# Nanobody edits against a copper chaperone

The target is a copper chaperone from the Bacteroidota/Chlorobiota group.

Target sequence: MRIALITAVAALLSLASGAQETAKQQPTLVTTTFTVYGNCGTCKKNIERPFKEMRGVEKATWDKKTKQFTITYDPSVLTERRIKEIIAEQGYDTDDVKASDEAYGKLPKCCRYRDGNSHDEH

Starting nanobody, numbered sequentially along the chain: QVQLQESGGGLVQPGGSLRLSCAASGRTGSRNTMSWFRQAPGKEREFVATASSSSDIIFYADSVQGRFTVSRDNAKNTVYLQMNSLKPEDTAVYYCAIRVFEDGVPSQQYWGQGTQVTVSS

Here is the predicted structure of the unmutated complex.
Amino acid sequence: MRIALITAVAALLSLASGAQETAKQQPTLVTTTFTVYGNCGTCKKNIERPFKEMRGVEKATWDKKTKQFTITYDPSVLTERRIKEIIAEQGYDTDDVKASDEAYGKLPKCCRYRDGNSHDEH
Amino acid sequence: QVQLQESGGGLVQPGGSLRLSCAASGRTGSRNTMSWFRQAPGKEREFVATASSSSDIIFYADSVQGRFTVSRDNAKNTVYLQMNSLKPEDTAVYYCAIRVFEDGVPSQQYWGQGTQVTVSS
Repeated sequence: MRIALITAVAALLSLASGAQETAKQQPTLVTTTFTVYGNCGTCKKNIERPFKEMRGVEKATWDKKTKQFTITYDPSVLTERRIKEIIAEQGYDTDDVKASDEAYGKLPKCCRYRDGNSHDEH
Repeated sequence: QVQLQESGGGLVQPGGSLRLSCAASGRTGSRNTMSWFRQAPGKEREFVATASSSSDIIFYADSVQGRFTVSRDNAKNTVYLQMNSLKPEDTAVYYCAIRVFEDGVPSQQYWGQGTQVTVSS
């Protein structure tokens, strides 16, 4: 193929240089959903707060009615286990990581989700 | 892949009882959590109850606490929901879900097709 457009060659070189430098730095994000056992709107704020502006987290939301926590994150920066540990440090149980009694005990009365289960303590 | 099959739904009078079952098959692993959700027409799906395979995580929604009991048979990978003192507001499609845990990978949740529970005079 014979190229007859000499002035177009400079523009093509500029585009090729730009594309060459950006292709290897894009993170692969994952989205996962798991249950967090809060009960109210204050719980929503507390559960979501550690992930606001956290490096490697694009979005984190908790739904009070379904109790589902959805997070989009960079798995090279965070693991699902570490995310659950951060939530447990706020006093909230997840499917497989429980908050300490100390962290839970600091929650306001309206957020005392374990008290609804206390009558069946077996 | 994990497949879930709910059963035990039906029509019941207020104050009555039903027992739901959900059997999981496929790659359920040794660590998982099985949960019940429900969805009434025109409403968002809501959490009902959960039980982990280790039974150290058992929770109920406030609206069902004291009336519903979740239990498991781990040998059969089956979760049950005993529903007592049923009210018209318990009318919904009840969904089973399972979340399977493997070290080093994000966990994934699977859903059943649902079973209808209708509580009416």

All structures and binding outcomes here are computed predictions, and none has been measured.

## The CDR loops around target D95

Candidate 1 is T33S+F101W+S107I. Binder T33 rests on target D95, binder F101 lies against target D95 and D96, and binder S107 hydrogen-bonds to target E80. The variant is predicted to bind much worse. It has no reliable pose. Losing the hydroxyl at 107 may matter, but the edits cannot be separated.

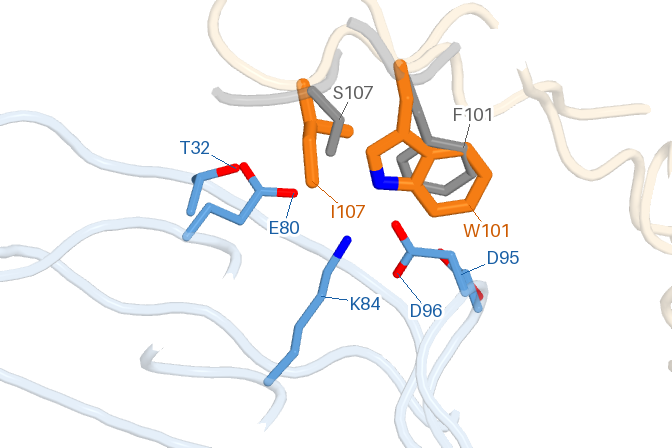
S107I and F101W laid onto the earlier pose near target E80, D95 and D96, with old side chains gray, new ones orange and target residues blue. These views use one predicted model apiece and draw its polar contacts as dashes; the discussion ignores those that don't recur across predictions.

Candidate 2 is T28I+T33S+S54R. Of these binder residues, only T33 has a steady partner, target D95. Built from the working design, still the starting sequence, the variant is modelled as the weaker binder. Its placement is uncertain, so contacts offer no explanation.

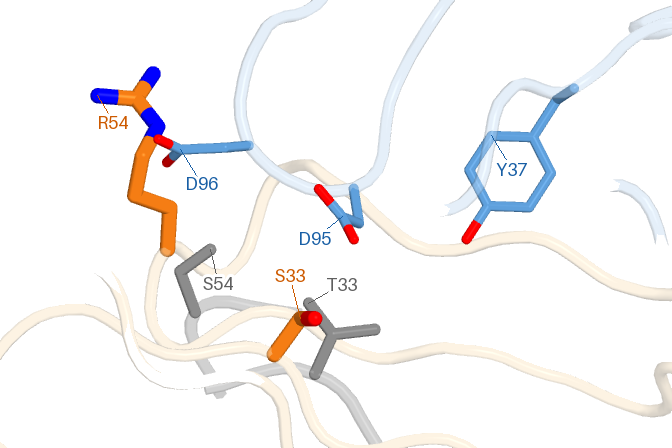
T33S and S54R near target Y37, D95 and D96.

Candidate 3 is R99L. In CDR3, R99 forms a salt bridge with target D95, hydrogen-bonds to the backbone of target T33 and touches target F34. With R99L, the predicted hold loosens sharply. No dependable pose emerges, probably because leucine's side chain cannot hydrogen-bond in this polar site.

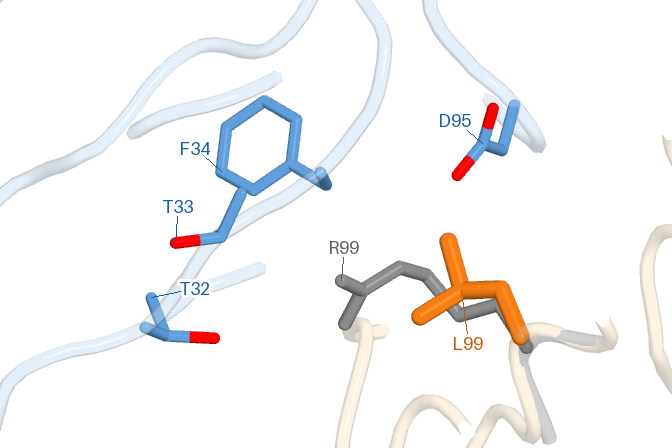
R99L laid onto the earlier pose beside target T33, F34 and D95.

Candidate 4 is T33A+V105E. Binder T33 meets target D95, while V105 in CDR3 has no steady contact. The change seems to do nothing to predicted binding and is not kept. Binder A33 only grazes D95, and E105 finds no lasting partner, suggesting that neither original side chain is essential.

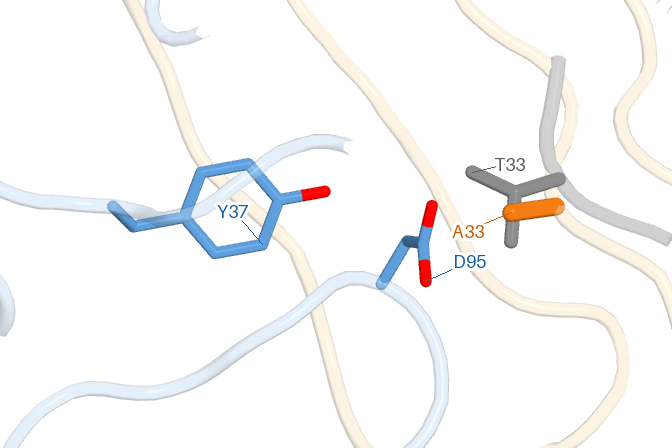
T33A beside target Y37 and D95.

## The surface around target Y37 and D95

Candidate 5 is F59I+S107A. F59 in CDR2 lies against target Y37, D93 and Y113, and binder S107 bonds to target E80. In predicted binding, this is a large step backward. The pose is unresolved. Losing the aromatic ring, the hydroxyl or both could be responsible.

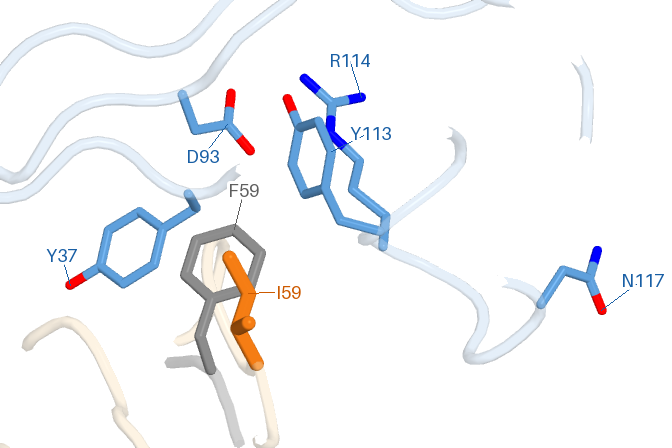
F59I among target Y37, D93 and Y113.

Candidate 6 is T33R, at the CDR1 residue resting on target D95. The variant is expected to bind far worse, and it cannot be placed reliably. Although arginine could complement the aspartate's charge, it is probably too long for a spot that accommodates threonine or alanine.

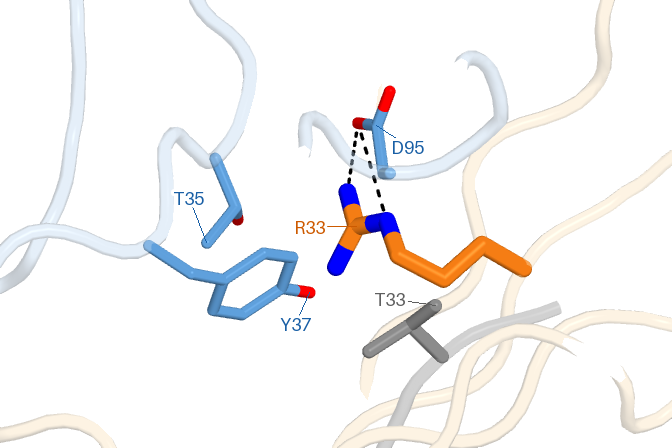
T33R near target T35, Y37 and D95.

Candidate 7 is T33K+T50F+I57K. Binder T33 touches target D95. In CDR2, T50 hydrogen-bonds to target Y37, and I57 sits against target Y37, D95 and K98. With these edits, the computed hold loosens greatly. No trustworthy pose remains. Crowding at 33 or 50 is plausible, as is repulsion between binder K57 and target K98.

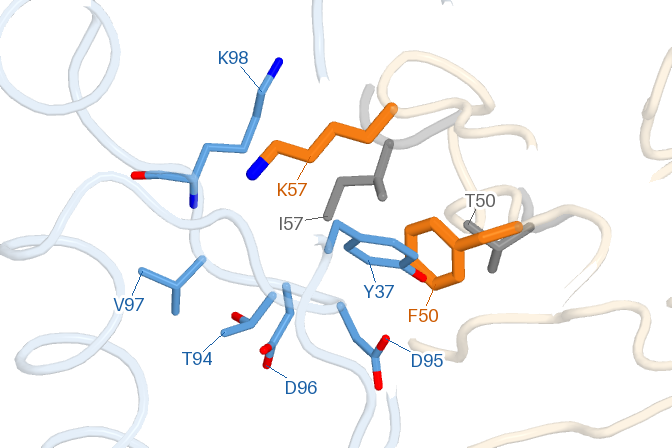
I57K and T50F laid onto the earlier pose near target Y37, D95 and K98.

Candidate 8 is T50I+F101H. Binder T50 bonds to target Y37, and F101 in CDR3 covers target D95 and D96. The change seems to help predicted binding, and this becomes the working design. The pose shifts: binder I50 meets target D95, H101 rests on target D96, and binder T33 gains a bond to the D95 backbone. Framework F47 trades its contacts with target Y37, K65 and T66 for target T35. Histidine may suit the acidic patch better than phenylalanine, though neither edit is tested alone.

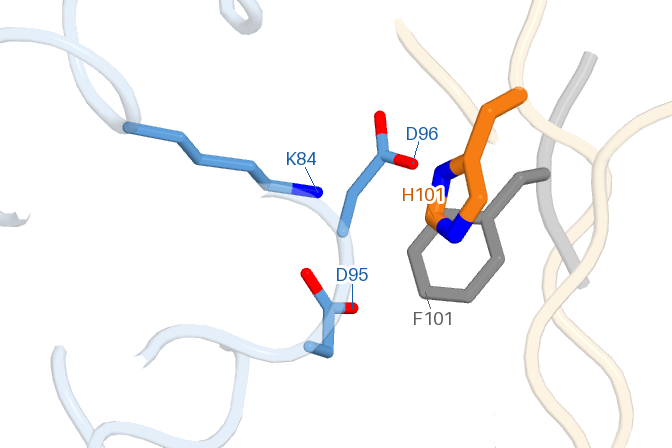
F101H beside target K84, D95 and D96.

Candidate 9 is I50T+D103T. Binder I50 touches target D95, and D103 in CDR3 forms a salt bridge with target R81. Built from the new working design, the variant is the weaker predicted binder. Binder T50 regains its bond to target Y37 as the pose shifts, but T103 has no steady partner. The lost salt bridge may contribute, as may the lost bond between binder T33 and the target D95 backbone.

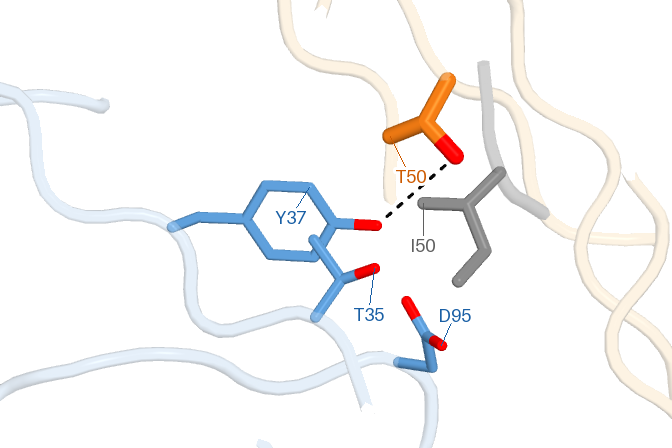
I50T near target T35, Y37 and D95.

Candidate 10 is F59H+H101Q. Binder F59 now lies along target T35, V36 and Y37, and binder H101 touches target D96. In computed binding, this is a step backward. H59 hydrogen-bonds to target D93, and Q101 to target K84 and D95, while binder D62 loses its salt bridge with target K67. The new bonds may not repay the cost of stripping water from polar groups.

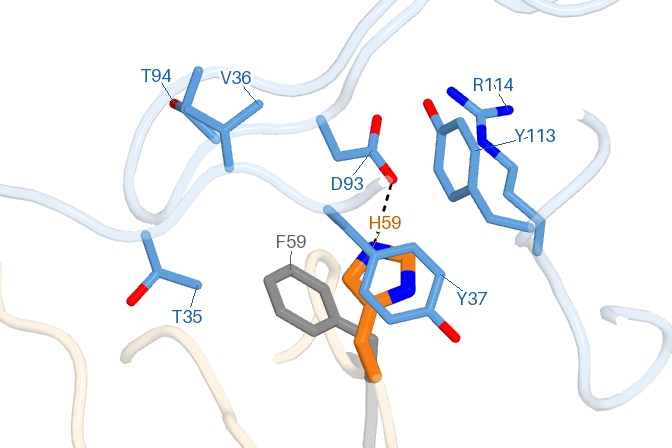
F59H among target T35, Y37, D93 and Y113.

Candidate 11 is F59H+H101Y+S107N. Binder F59 contacts target T35 through Y37, H101 contacts target D96, and S107 bonds to target E80. The variant is predicted to bind much worse. Without a credible pose, the cause stays open. Both candidates containing F59H lose ground, but neither isolates it.

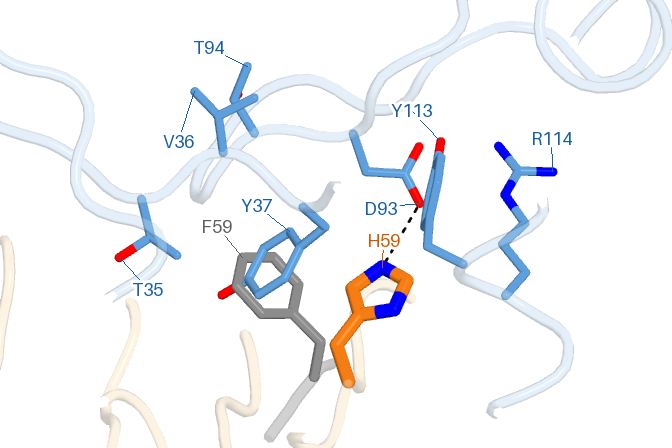
F59H near target V36, Y37 and D93.

## CDR3 and CDR2 along the target's strands and loops

Candidate 12 is R99N. Binder R99 bonds to the backbone of target T33 and pairs with target D95, but also sits near the positive target K84. With R99N, the modelled hold tightens, and the edit joins the working design. N99 keeps the backbone bond and gives up the salt bridge. The pose shifts, returning binder F47 to target Y37 and K65. Asparagine likely relieves charge repulsion while retaining the hydrogen bonding that leucine lacks.

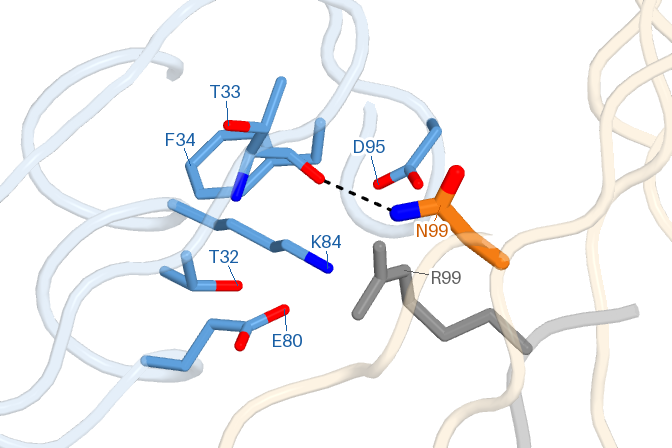
R99N beside target T33, K84 and D95.

Candidate 13 is F59Y. Binder F59 again sits against target Y37, D93 and Y113. The change seems to hurt predicted binding. Y59 keeps those neighbors, hydrogen-bonds to D93 and reaches target R114 and N117, while binder F47 leaves target T35. These mostly added contacts do not explain the decline.

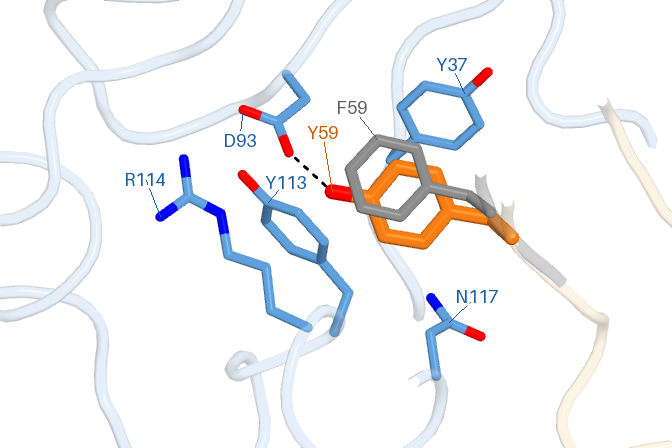
F59Y among target Y37, D93, Y113, R114 and N117.

Candidate 14 is S107T+Q109T, both in CDR3. Binder S107 bonds to target E80 and has backbone hydrogen bonds with target T32 and E80, while binder Q109 bonds to target Q68. For predicted binding, the pair is a major setback. No pose is convincing. Threonine at 109 may be too short to reach Q68, though that edit is not isolated.

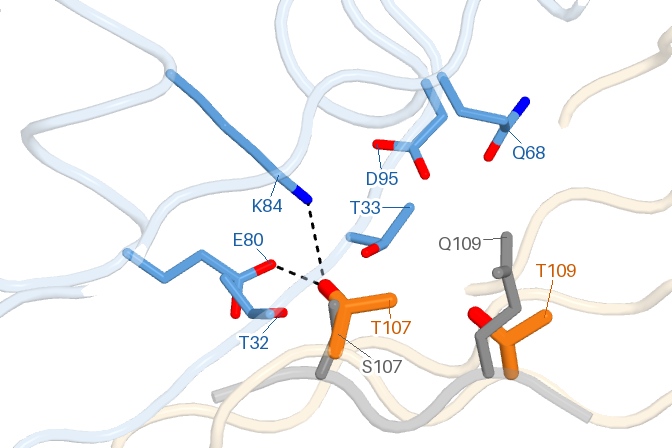
S107T and Q109T near target T32, Q68 and E80.

Candidate 15 is S52D+D56I+P106N. In CDR2, S52 grazes target D95 and D56 makes a backbone hydrogen bond with target K98. In CDR3, P106 rests on target V30. The variant is expected to bind far worse. D52 still only brushes D95, I56 has no steady contact, and N106 bonds to target Y73. Binder I57 loses target K98, and S107 loses its backbone bond to target T32. Placing an acid near D95, or freeing a loop that proline stiffens, could each be costly.

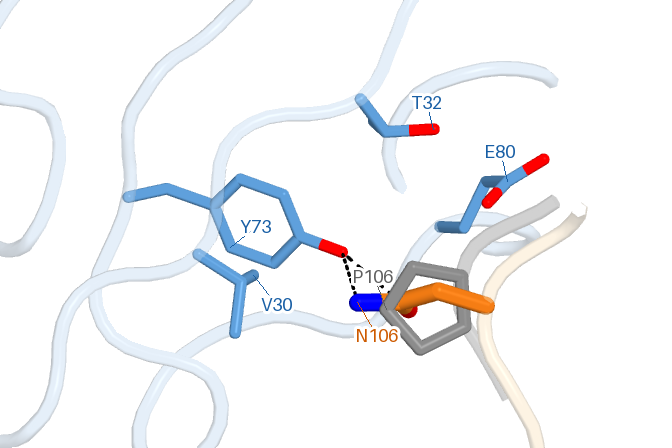
P106N near target V30, T32 and Y73.

Candidate 16 is I50D+F59Y+S107T. Binder I50 touches target T35 and D95, F59 touches target Y37, D93 and Y113, and S107 bonds to target T32 and E80. Built from the working design, the variant is the stronger predicted binder and replaces it. D50 hydrogen-bonds to target Y37, Y59 bonds to target D93 and reaches target R114, and T107 adds a bond to target K84. Binder N99 switches from the target T33 backbone to target D95, which also gains a bond from binder H101. Since F59Y alone is unfavorable, the gain probably comes from the other edits or from the combination.

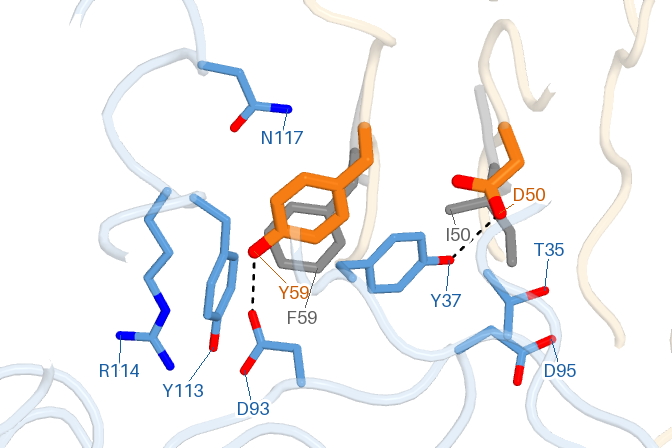
F59Y and I50D among target Y37, D93, D95 and R114.

## The whole interface

Candidate 16 is the best design overall, with predicted binding far better than the start. Relative to that sequence, it carries T50D+F59Y+R99N+F101H+S107T.

Final sequence: QVQLQESGGGLVQPGGSLRLSCAASGRTGSRNTMSWFRQAPGKEREFVADASSSSDIIYYADSVQGRFTVSRDNAKNTVYLQMNSLKPEDTAVYYCAINVHEDGVPTQQYWGQGTQVTVSS

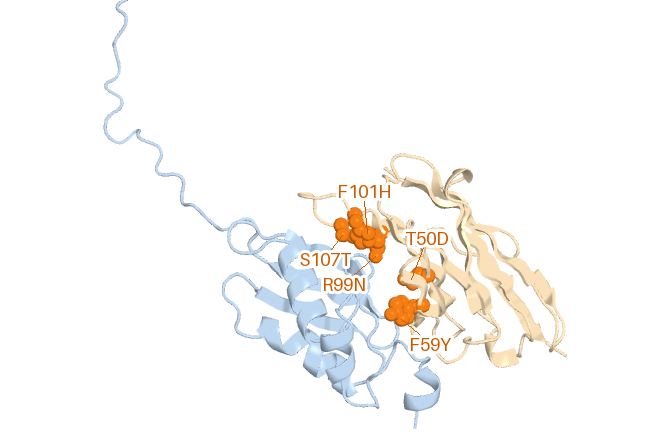
The final complex, with the target pale blue, the binder pale orange and side chains that differ from the start as orange spheres.

The predictions favor a polar CDR3 facing target E80, K84, D95 and D96: a neutral hydrogen-bonding asparagine at binder 99, histidine at 101 and a small hydroxyl side chain at 107. Only the gain at 99 is isolated by a single edit. Around target Y37, they favor I57 and a six-membered aromatic ring at binder 59, with tyrosine succeeding only alongside D50 and T107. Binder position 50 accepts isoleucine or aspartate, depending on context, and binder 33 is best kept small.

Unchanged binder residues carry much of the rest: R31 pairs with target D96, F47 lies along target K65 through K67, D56 holds target K98, P106 covers target V30, and Q109 bonds to target Q68.

The predictions disfavor arginine at binder 33 and leucine at 99, along with combinations that remove the hydroxyl at 107 or replace D56, I57, P106 or Q109. Extra hydrogen bonds alone do not ensure better predicted binding.